# Reading an antibody interface, edit by edit

The target is a pyridoxamine 5'-phosphate oxidase N-terminal domain-containing protein from Eubacteriales, possibly represented here by a single domain.

Target sequence: MNKAYEFLKGCGTFFYSTVDGDKPRVRPFGFLMMFEDKLYFGMGKQKESFKQTVANPNVELCALNKDNAWIRVRGTAVLDDRQEVMDAVFETSPMLKNIYNEKTGNVLGNFYLKDGYAEIADMRGNFESFTF

The site includes a helical stretch from P94 to I99, the strand residues F15, P28, F29 and G44, and loop residues such as T13, Q46, K47, Y100 and K103. The binder is an antibody Fv, numbered sequentially along each chain.

Starting sequences: VH: QITLKESGPTLVKPTQTLTLTCSFSGFGVSISDADIGWIRQPPGKALEWLALIWADDLKLHTTSLKTRLTISKDTSKNQVVLTMTNMDPVDTATYYCARLSHGKHEFGLFYDIWGQGTTVTVSS VL: ELVLTQPPSVSAAPGQKVTISCSGSSSQLLFGYVSWYQQLPGTAPKLLIYDDDERASGIPDRFSGSKSGTSATLGITGLQTGDEADYYCGTVDFRQDTWVFGGGTELTVL

Here is the predicted structure of the unmutated complex.
């Protein structure tokens, strides 16, 4: 069981942070999966977030849960174009197969997080950190 | 011009199974290329989405009714079929089929062509 | 599960403008797209707006759509008595792999 995954999944939406040259960029994301004991996420290959992730794989995910606790997850994003990863994405969320295909022209890029580090905190002084 | 038409019984008894058919027609069109959903509307109430079958035969169902719903294609007849088991008076509604289409954006989905609807009453 | 909340009713006089809101219960609407449907009395729904702000074919430009944050808005200007209808917003729920409609808004032209 991956504690960072369970926390982020419970939040639903998380904010994905990238670097664009020397400037930060942030946008919301909604998909995660565990596959081969790694945390995967993805985005369309045409997106600026994809270009930024490839150019600088140092990324961070952040989300706030219903109890006003938050997680910050950082690591190195590794592009993984293997078909078995794509198959797992579509098994996890079958709708995505009808979003990313030849008919729509959208191409999905999948990454896993290498050397993951997470912090969970709240405003009452609770704090926890771990690697994965 | 593409059209959709619902057909099926207008009266069903409680506990019976409802079977509805959506006929897809137009010059040079095939149901095998279409994404078709079912939506119902109880009298005087809001639209309620029921199910969707994608061109590649992927099926989605509304969570609350998924054990009662089956959706399938009959490509030889150019039809989509919805089956709903264990009918109850609360299932009285007008039932629509509609075509799902994609816009310019990822996740830009919408229903662009609707049938006229067929009214189903569930009563003893 | 994503819920789309609409006001139950709105009204305005002929020639005026009205807006109809559609508020999402989840931040997933930030990366989703809203479509709007008109249902005239006794008829099937008809697509008005897709992709938040694109008019369907044949829809006059007095109908407009927008989205900000988790709230979408349908705007109707130059109201006509023929605009009296129920209006629905809709979108996909990516977490449940379902579709959701708003509860509908009854527009009365006084």
């Amino acid at each position: 069981m991956n504690k960072a995954y369970e926390f982020l999944k419970g939040c639903g939406t998380f904010f994905y942070s990238t670097v664009d040259g020397d400037k930060p960029r942030v946008r919301p994301f909604g998909f995660l999966m565990m596959f081969e004991d790694k945390l995967y996420f993805g985005m369309g290959k045409q997106k600026e977030s994809f270009k930024q992730t490839v150019a600088n794989p140092n990324v961070e995910l952040c989300a706030l849960n219903k109890d006003n606790a938050w997680i910050r997850v950082r690591g190195t994003a590794v592009l993984d174009d293997r078909q078995e990863v794509m198959d797992a994405v579509f098994e996890t969320s079958p709708m995505l197969k009808n979003i990313y295909n030849e008919k729509t022209g959208n191409v999905l890029g999948n990454f896993y997080l290498k050397d993951g580090y997470a912090e969970i905190a709240d405003m009452r002084g609770n704090f926890e950190s771990f690697t994965f | 011009q593409i059209t959709l038409k619902e057909s099926g019984p207008t009266l069903v008894k409680p506990t019976q199974t409802l079977t509805l058919t959506c006929s897809f027609s137009g010059f040079g069109v095939s149901i095998s290329d279409a994404d078709i959903g079912w939506i119902r509307q109880p009298p005087g109430k809001a639209l309620e989405w029921l199910a969707l079958i994608w061109a590649d035969d992927l099926k989605l169902h509304t969570t609350s009714l998924k054990t009662r719903l089956t959706i399938s294609k009959d490509t030889s007849k150019n039809q989509v079929v919805l089956t709903m088991t264990n009918m109850d008076p609360v299932d009285t509604a007008t039932y629509y089929c509609a075509r799902l289409s994609h816009g310019k954006h990822e996740f830009g989905l919408f229903y662009d062509i609707w049938g006229q609807g067929t009214t189903v009453t569930v009563s003893s | 599960e994503l819920v789309l909340t609409q006001p139950p009713s709105v009204s305005a006089a002929p020639g005026q403008k009205v807006t109809i809101s559609c508020s999402g219960s989840s931040s997933q609407l930030l990366f989703g797209y809203v479509s709007w449907y008109q249902q005239l009395p006794g008829t099937a729904p008809k697509l008005l707006i897709y992709d938040d702000d694109e008019r369907a074919s044949g829809i006059p430009d007095r109908f407009s759509g927008s989205k900000s944050g988790t709230s979408a808005t349908l705007g109707i200007t130059g109201l006509q008595t023929g605009d009296e209808a129920d209006y629905y917003c809709g979108t996909v729920d990516f977490r449940q792999d379902t579709w959701v409609f708003g509860g509908g808004t009854e527009l009365t032209v006084l």

All structures and binding effects described here are inferred by computation, not observed in experiments. Each round edits the parent sequence, meaning the best design so far, and is judged against it.

## Round 1: light-chain R95->Y

Q: Light-chain R95, in CDR-L3, lies against target G12 and hydrogen-bonds to its backbone and to T13. What happens with tyrosine there?

A: The edit is predicted to be severely damaging and is dropped. The antibody can no longer be placed reliably on the target. A stiff ring may be unable to follow this loop as flexible arginine does.

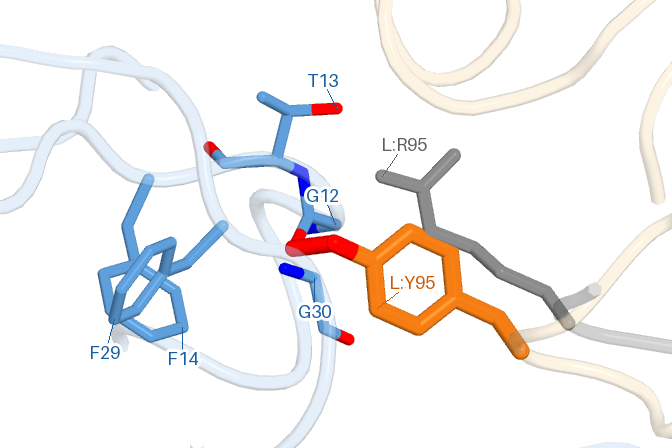
Light-chain R95->Y is shown with the old side chain in gray, the new one in orange, and target residues including G12 and T13 in blue. In every panel, a dashed line is a polar contact in that particular model; the text counts only contacts that most of the models share.

## Round 2: light-chain F31->I

Q: In CDR-L1, light-chain F31 rests on target P28, F29 and G30. How does a branched isoleucine compare?

A: Isoleucine is predicted to be advantageous and enters the parent sequence. It keeps P28 and F29 but gives up G30. Elsewhere, heavy-chain W54 gains target P94 and M95, while light-chain R95 loses its bond to T13. These mixed shifts offer no clear explanation.

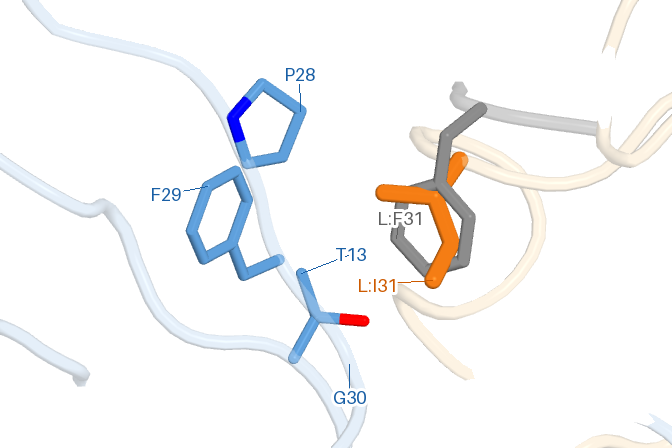
Light-chain F31->I is shown beside target T13, P28, F29 and G30.

## Round 3: heavy-chain L109->H

Q: Heavy-chain L109, in CDR-H3, now touches target M95. What does histidine do here?

A: It is predicted to be very damaging, leaving no dependable model of the complex, so leucine stays. A polar ring probably suits the greasy methionine surface poorly.

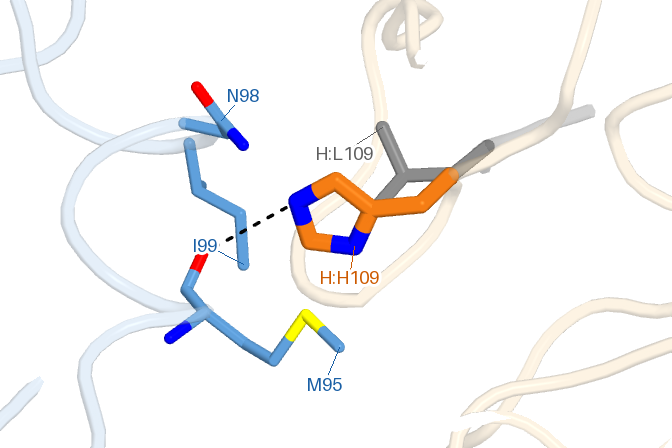
Heavy-chain L109->H appears with target M95, N98 and I99.

## Round 4: heavy-chain L109->T

Q: What if that same leucine against target M95 becomes the smaller threonine?

A: This too is predicted to be severely damaging and is discarded. The binding arrangement is again uncertain. Together, the two substitutions suggest that the position needs leucine's nonpolar reach.

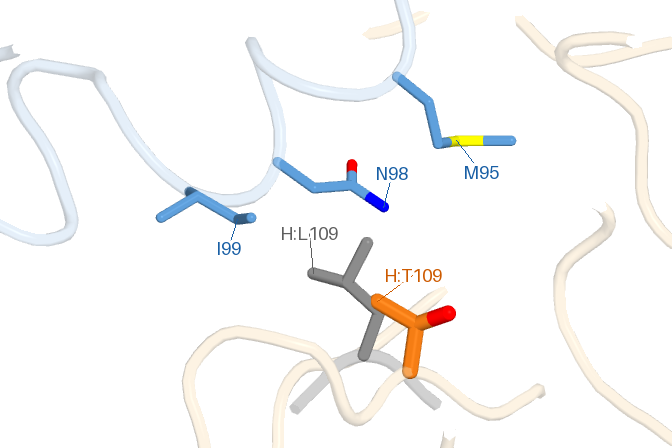
Heavy-chain L109->T appears with target M95, N98 and I99.

## Round 5: heavy-chain W54->Q

Q: Heavy-chain W54, in CDR-H2, covers target P94, M95 and N98 and hydrogen-bonds to N98. How does glutamine fare?

A: Glutamine is predicted to be tolerated, but with no clear gain the parent sequence keeps tryptophan. The new residue touches N98 and hydrogen-bonds to the P94 backbone, which may make up for the lost ring surface.

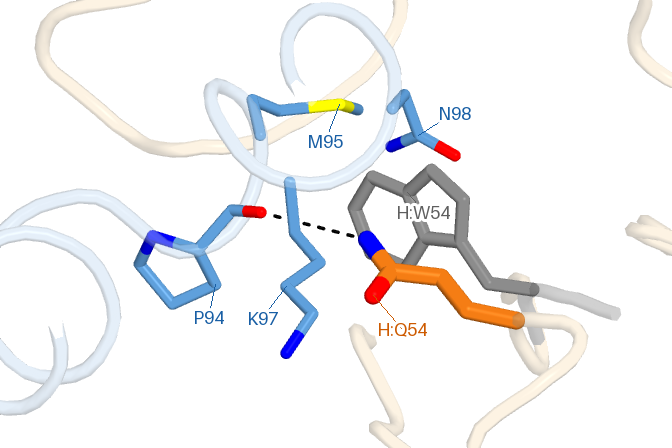
Target P94, M95, K97 and N98 are drawn around heavy-chain W54->Q.

## Round 6: heavy-chain L100->T

Q: Heavy-chain L100, in CDR-H3, only grazes target N98. What follows from making it threonine?

A: The change is predicted to be highly damaging and is not kept. No trustworthy placement emerges. So faint a contact cannot explain this; perhaps the leucine supports the shape of its own loop.

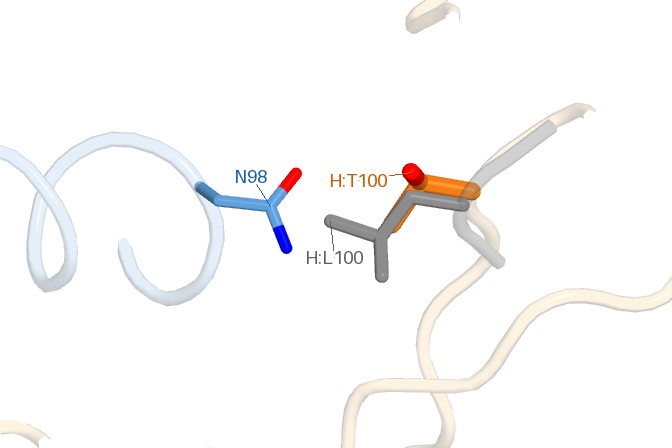
Heavy-chain L100->T is shown with target N98.

## Round 7: light-chain I31->Y

Q: Light-chain I31 sits against target P28 and F29. What is the effect of tyrosine?

A: The edit is predicted to be tolerated, about level with isoleucine, which stays. Tyrosine reaches target T13 and G30 as well as P28 and F29, so a wider footprint need not improve predicted binding.

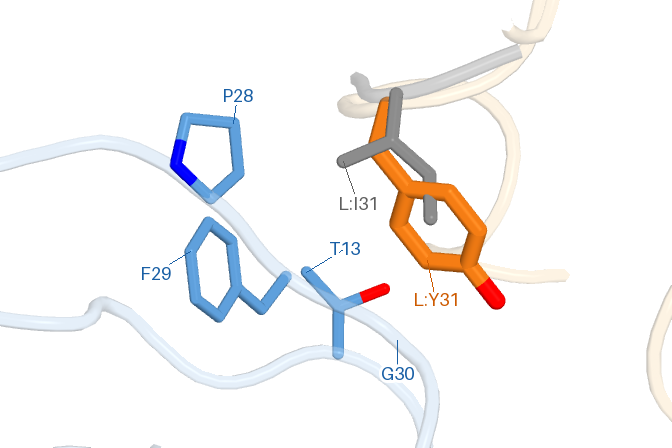
Light-chain I31->Y is drawn with target T13, P28, F29 and G30.

## Round 8: heavy-chain E106->R

Q: Heavy-chain E106, in CDR-H3, forms a salt bridge with target K47, hydrogen-bonds to Q46 and Y100, and leans on I99. What does arginine change?

A: Reversing the charge is predicted to be severely damaging, and glutamate is retained. The complex cannot be modelled with confidence. Arginine likely replaces attraction to K47 with repulsion, and its side chain cannot accept hydrogen bonds as glutamate's does.

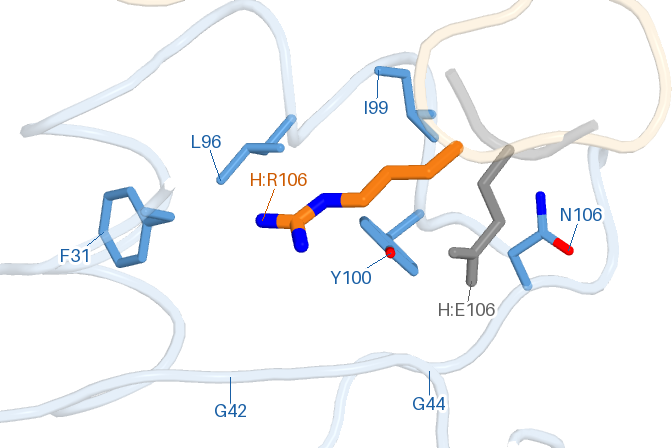
Heavy-chain E106->R is shown among target residues including G44, L96, I99 and Y100.

## Round 9: heavy-chain L60->F and light-chain F94->L

Q: Heavy-chain L60 (CDR-H2) contacts target P94 and M95, and light-chain F94 (CDR-L3) also meets M95. What if they trade residue types?

A: The pair is predicted to be strongly advantageous, and both edits join the parent sequence. Each new side chain only brushes M95. Among other shifts, heavy-chain D56 exchanges a salt bridge with target K97 for a hydrogen bond to N98, and heavy-chain F107 gains target L96. The helix may settle better between the chains, though neither edit can be credited alone.

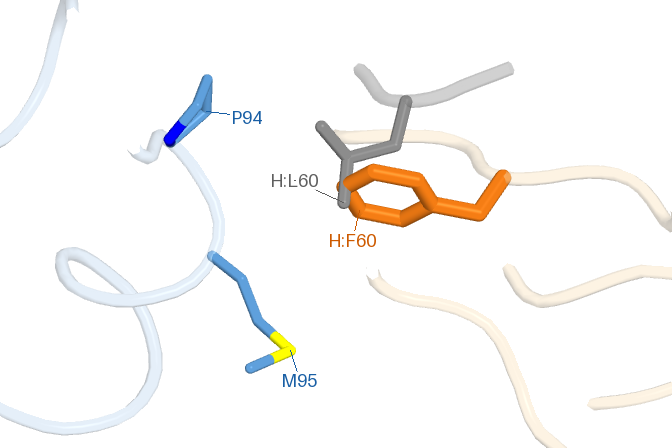
Heavy-chain L60->F appears beside target P94 and M95.

## Round 10: heavy-chain F60->G

Q: Heavy-chain F60 makes glancing contact with target M95. What happens when glycine removes the side chain?

A: Removal is predicted to be tolerated, with little difference either way, so F60 remains. Glycine has no lasting target contact, but heavy-chain L58 picks up M95. The ring appears dispensable, possibly because this neighbor compensates.

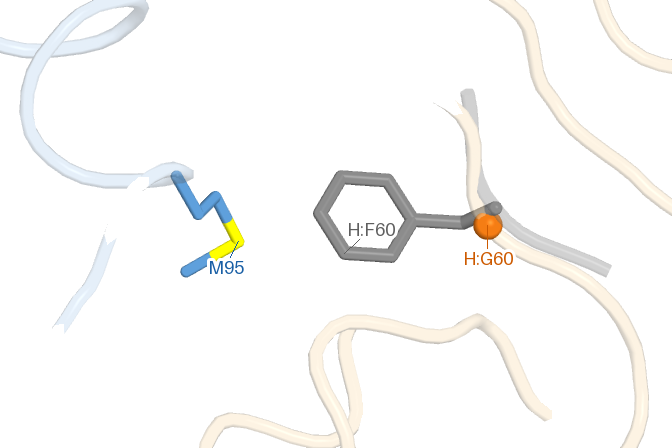
Heavy-chain F60->G is drawn with target M95.

## Round 11: light-chain Q28->L

Q: Light-chain Q28, in CDR-L1, just reaches target T13. How does leucine compare?

A: Leucine is predicted to be damaging and is set aside. It makes no persistent target contact, and a hydrogen bond to T13 moves from light-chain S27 to S26. Heavy-chain L109 also loses target I99. Glutamine may help hold CDR-L1 in position.

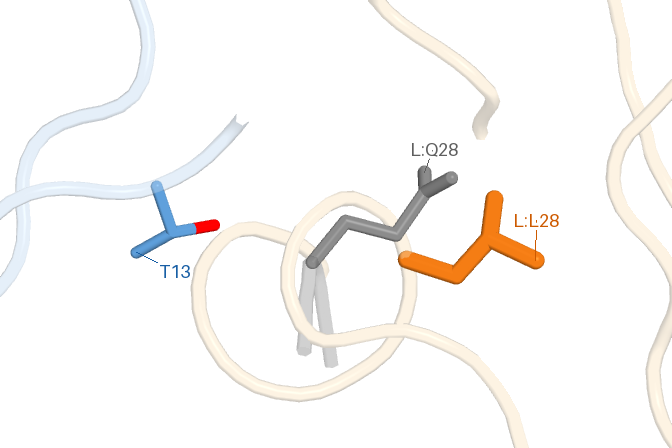
Light-chain Q28->L is shown near target T13.

## Round 12: heavy-chain A34->D and light-chain D97->L

Q: Heavy-chain A34 (CDR-H1) has no consistent target contact, while light-chain D97 (CDR-L3) lies against target M95. What comes of adding a charge at the first and removing one at the second?

A: Together the edits are predicted to be very damaging, and neither is kept. Heavy-chain D34 skims target K103, its neighbor D35 gains a salt bridge to that lysine, and light-chain L97 still touches M95. These contacts do not explain the loss or show which edit causes it.

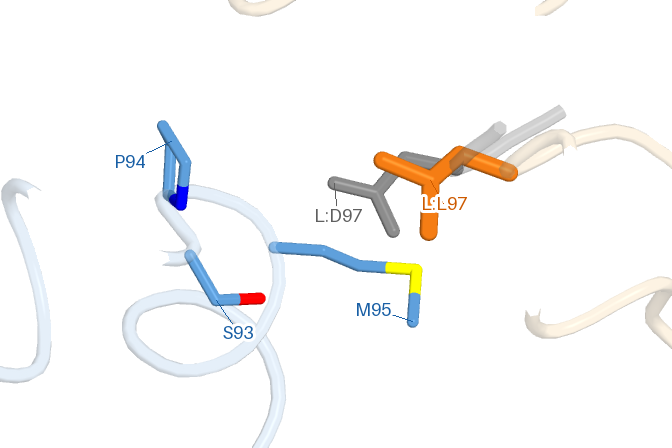
Light-chain D97->L appears with target S93, P94 and M95.

## Round 13: heavy-chain D33->G and light-chain S27->G

Q: Heavy-chain D33 (CDR-H1) hydrogen-bonds through its backbone to target K103, and light-chain S27 (CDR-L1) hydrogen-bonds to target T13. What if both become glycine?

A: The combination is predicted to be damaging, so the parent sequence stands. Both glycines bond to the same partners through their backbones, but heavy-chain D56 loses its bond to target N98. Extra loop flexibility is a possible cost, though the two effects cannot be separated.

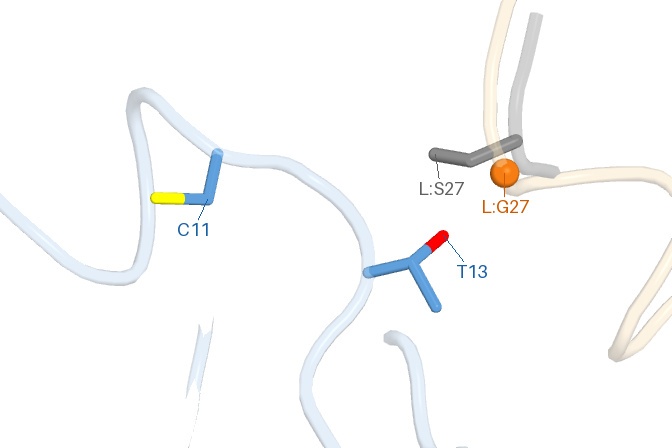
Light-chain S27->G is drawn beside target C11 and T13.

## Round 14: light-chain I31->F

Q: Light-chain I31 still contacts target P28 and F29. How does returning to phenylalanine fare in the current parent sequence?

A: The return is predicted to be strongly damaging, and isoleucine stays. The ring adds target T13 and G30, while heavy-chain L109 loses target I99. Bulk alone is an unlikely cause, since tyrosine touches the same residues and is tolerated in an earlier parent sequence.

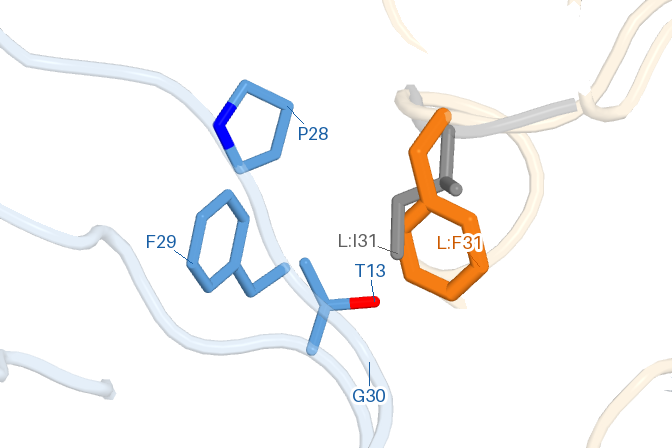
Target T13, P28, F29 and G30 are shown around light-chain I31->F.

## Round 15: light-chain D97->E

Q: Light-chain D97 rests against target M95. What does lengthening it to glutamate do?

A: The longer acid is predicted to be advantageous and is carried forward. It keeps M95, adds target S93 and hydrogen-bonds to the M95 backbone, although heavy-chain W54 loses its M95 contact. The extra methylene probably lets the carboxylate reach an exposed backbone amide at the start of the helix.

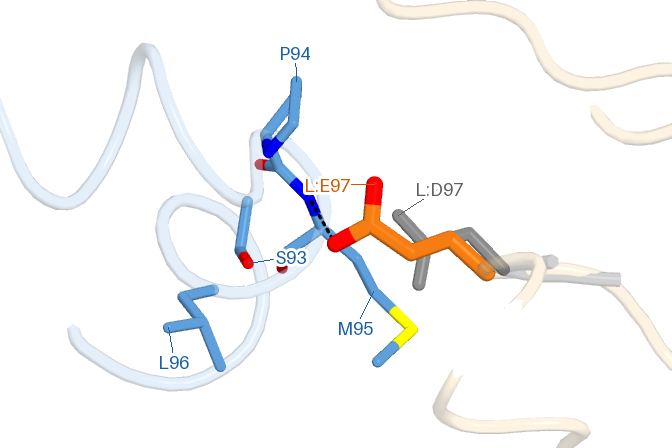
Light-chain D97->E is shown with target S93, P94, M95 and L96.

## The resulting design

The best design of the series combines heavy-chain L60->F with light-chain F31->I, F94->L and D97->E. Relative to the start, this set is predicted to be strongly advantageous, and its interface is modelled with confidence.

Final sequences: VH: QITLKESGPTLVKPTQTLTLTCSFSGFGVSISDADIGWIRQPPGKALEWLALIWADDLKFHTTSLKTRLTISKDTSKNQVVLTMTNMDPVDTATYYCARLSHGKHEFGLFYDIWGQGTTVTVSS VL: ELVLTQPPSVSAAPGQKVTISCSGSSSQLLIGYVSWYQQLPGTAPKLLIYDDDERASGIPDRFSGSKSGTSATLGITGLQTGDEADYYCGTVDLRQETWVFGGGTELTVL

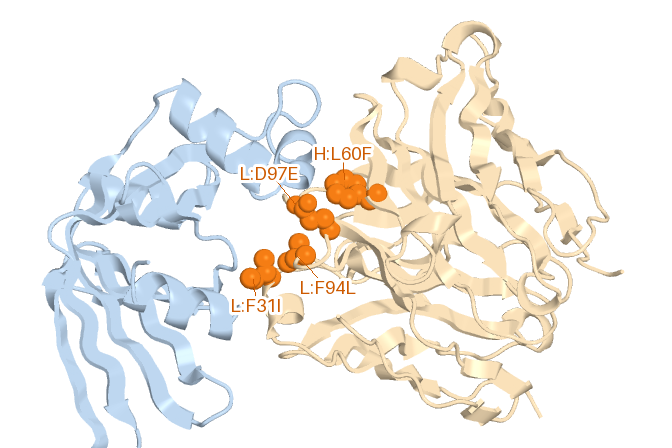
The whole final complex shows the target in pale blue and the binder in pale orange, with side chains that differ from the start as orange spheres.

## What this target wants from a binder

The predictions favor nonpolar side chains around the target helix. Heavy-chain F107 covers target M95, L96 and I99, supported by heavy-chain L58 on P94, heavy-chain L109 on I99 and light-chain V92 on M95. They also favor glutamate at heavy-chain 106, facing target K47, Q46 and Y100, and at light-chain 97, reaching the M95 backbone.

Over target P28 and F29, light-chain 31 does better with isoleucine than phenylalanine, with tyrosine tolerated where tested. Near target T13, the predictions favor keeping polar light-chain Q28 and R95. Heavy-chain F60 and light-chain L94 are favored as a pair, although heavy-chain 60 also accepts glycine, just as heavy-chain 54 accepts glutamine.

The edits to avoid, on these predictions, are charge reversal at heavy-chain 106, polar replacements for heavy-chain L100 and L109, paired glycines at heavy-chain 33 and light-chain 27, and heavy-chain A34->D combined with light-chain D97->L. Even a residue that hardly meets the target can matter greatly to predicted binding.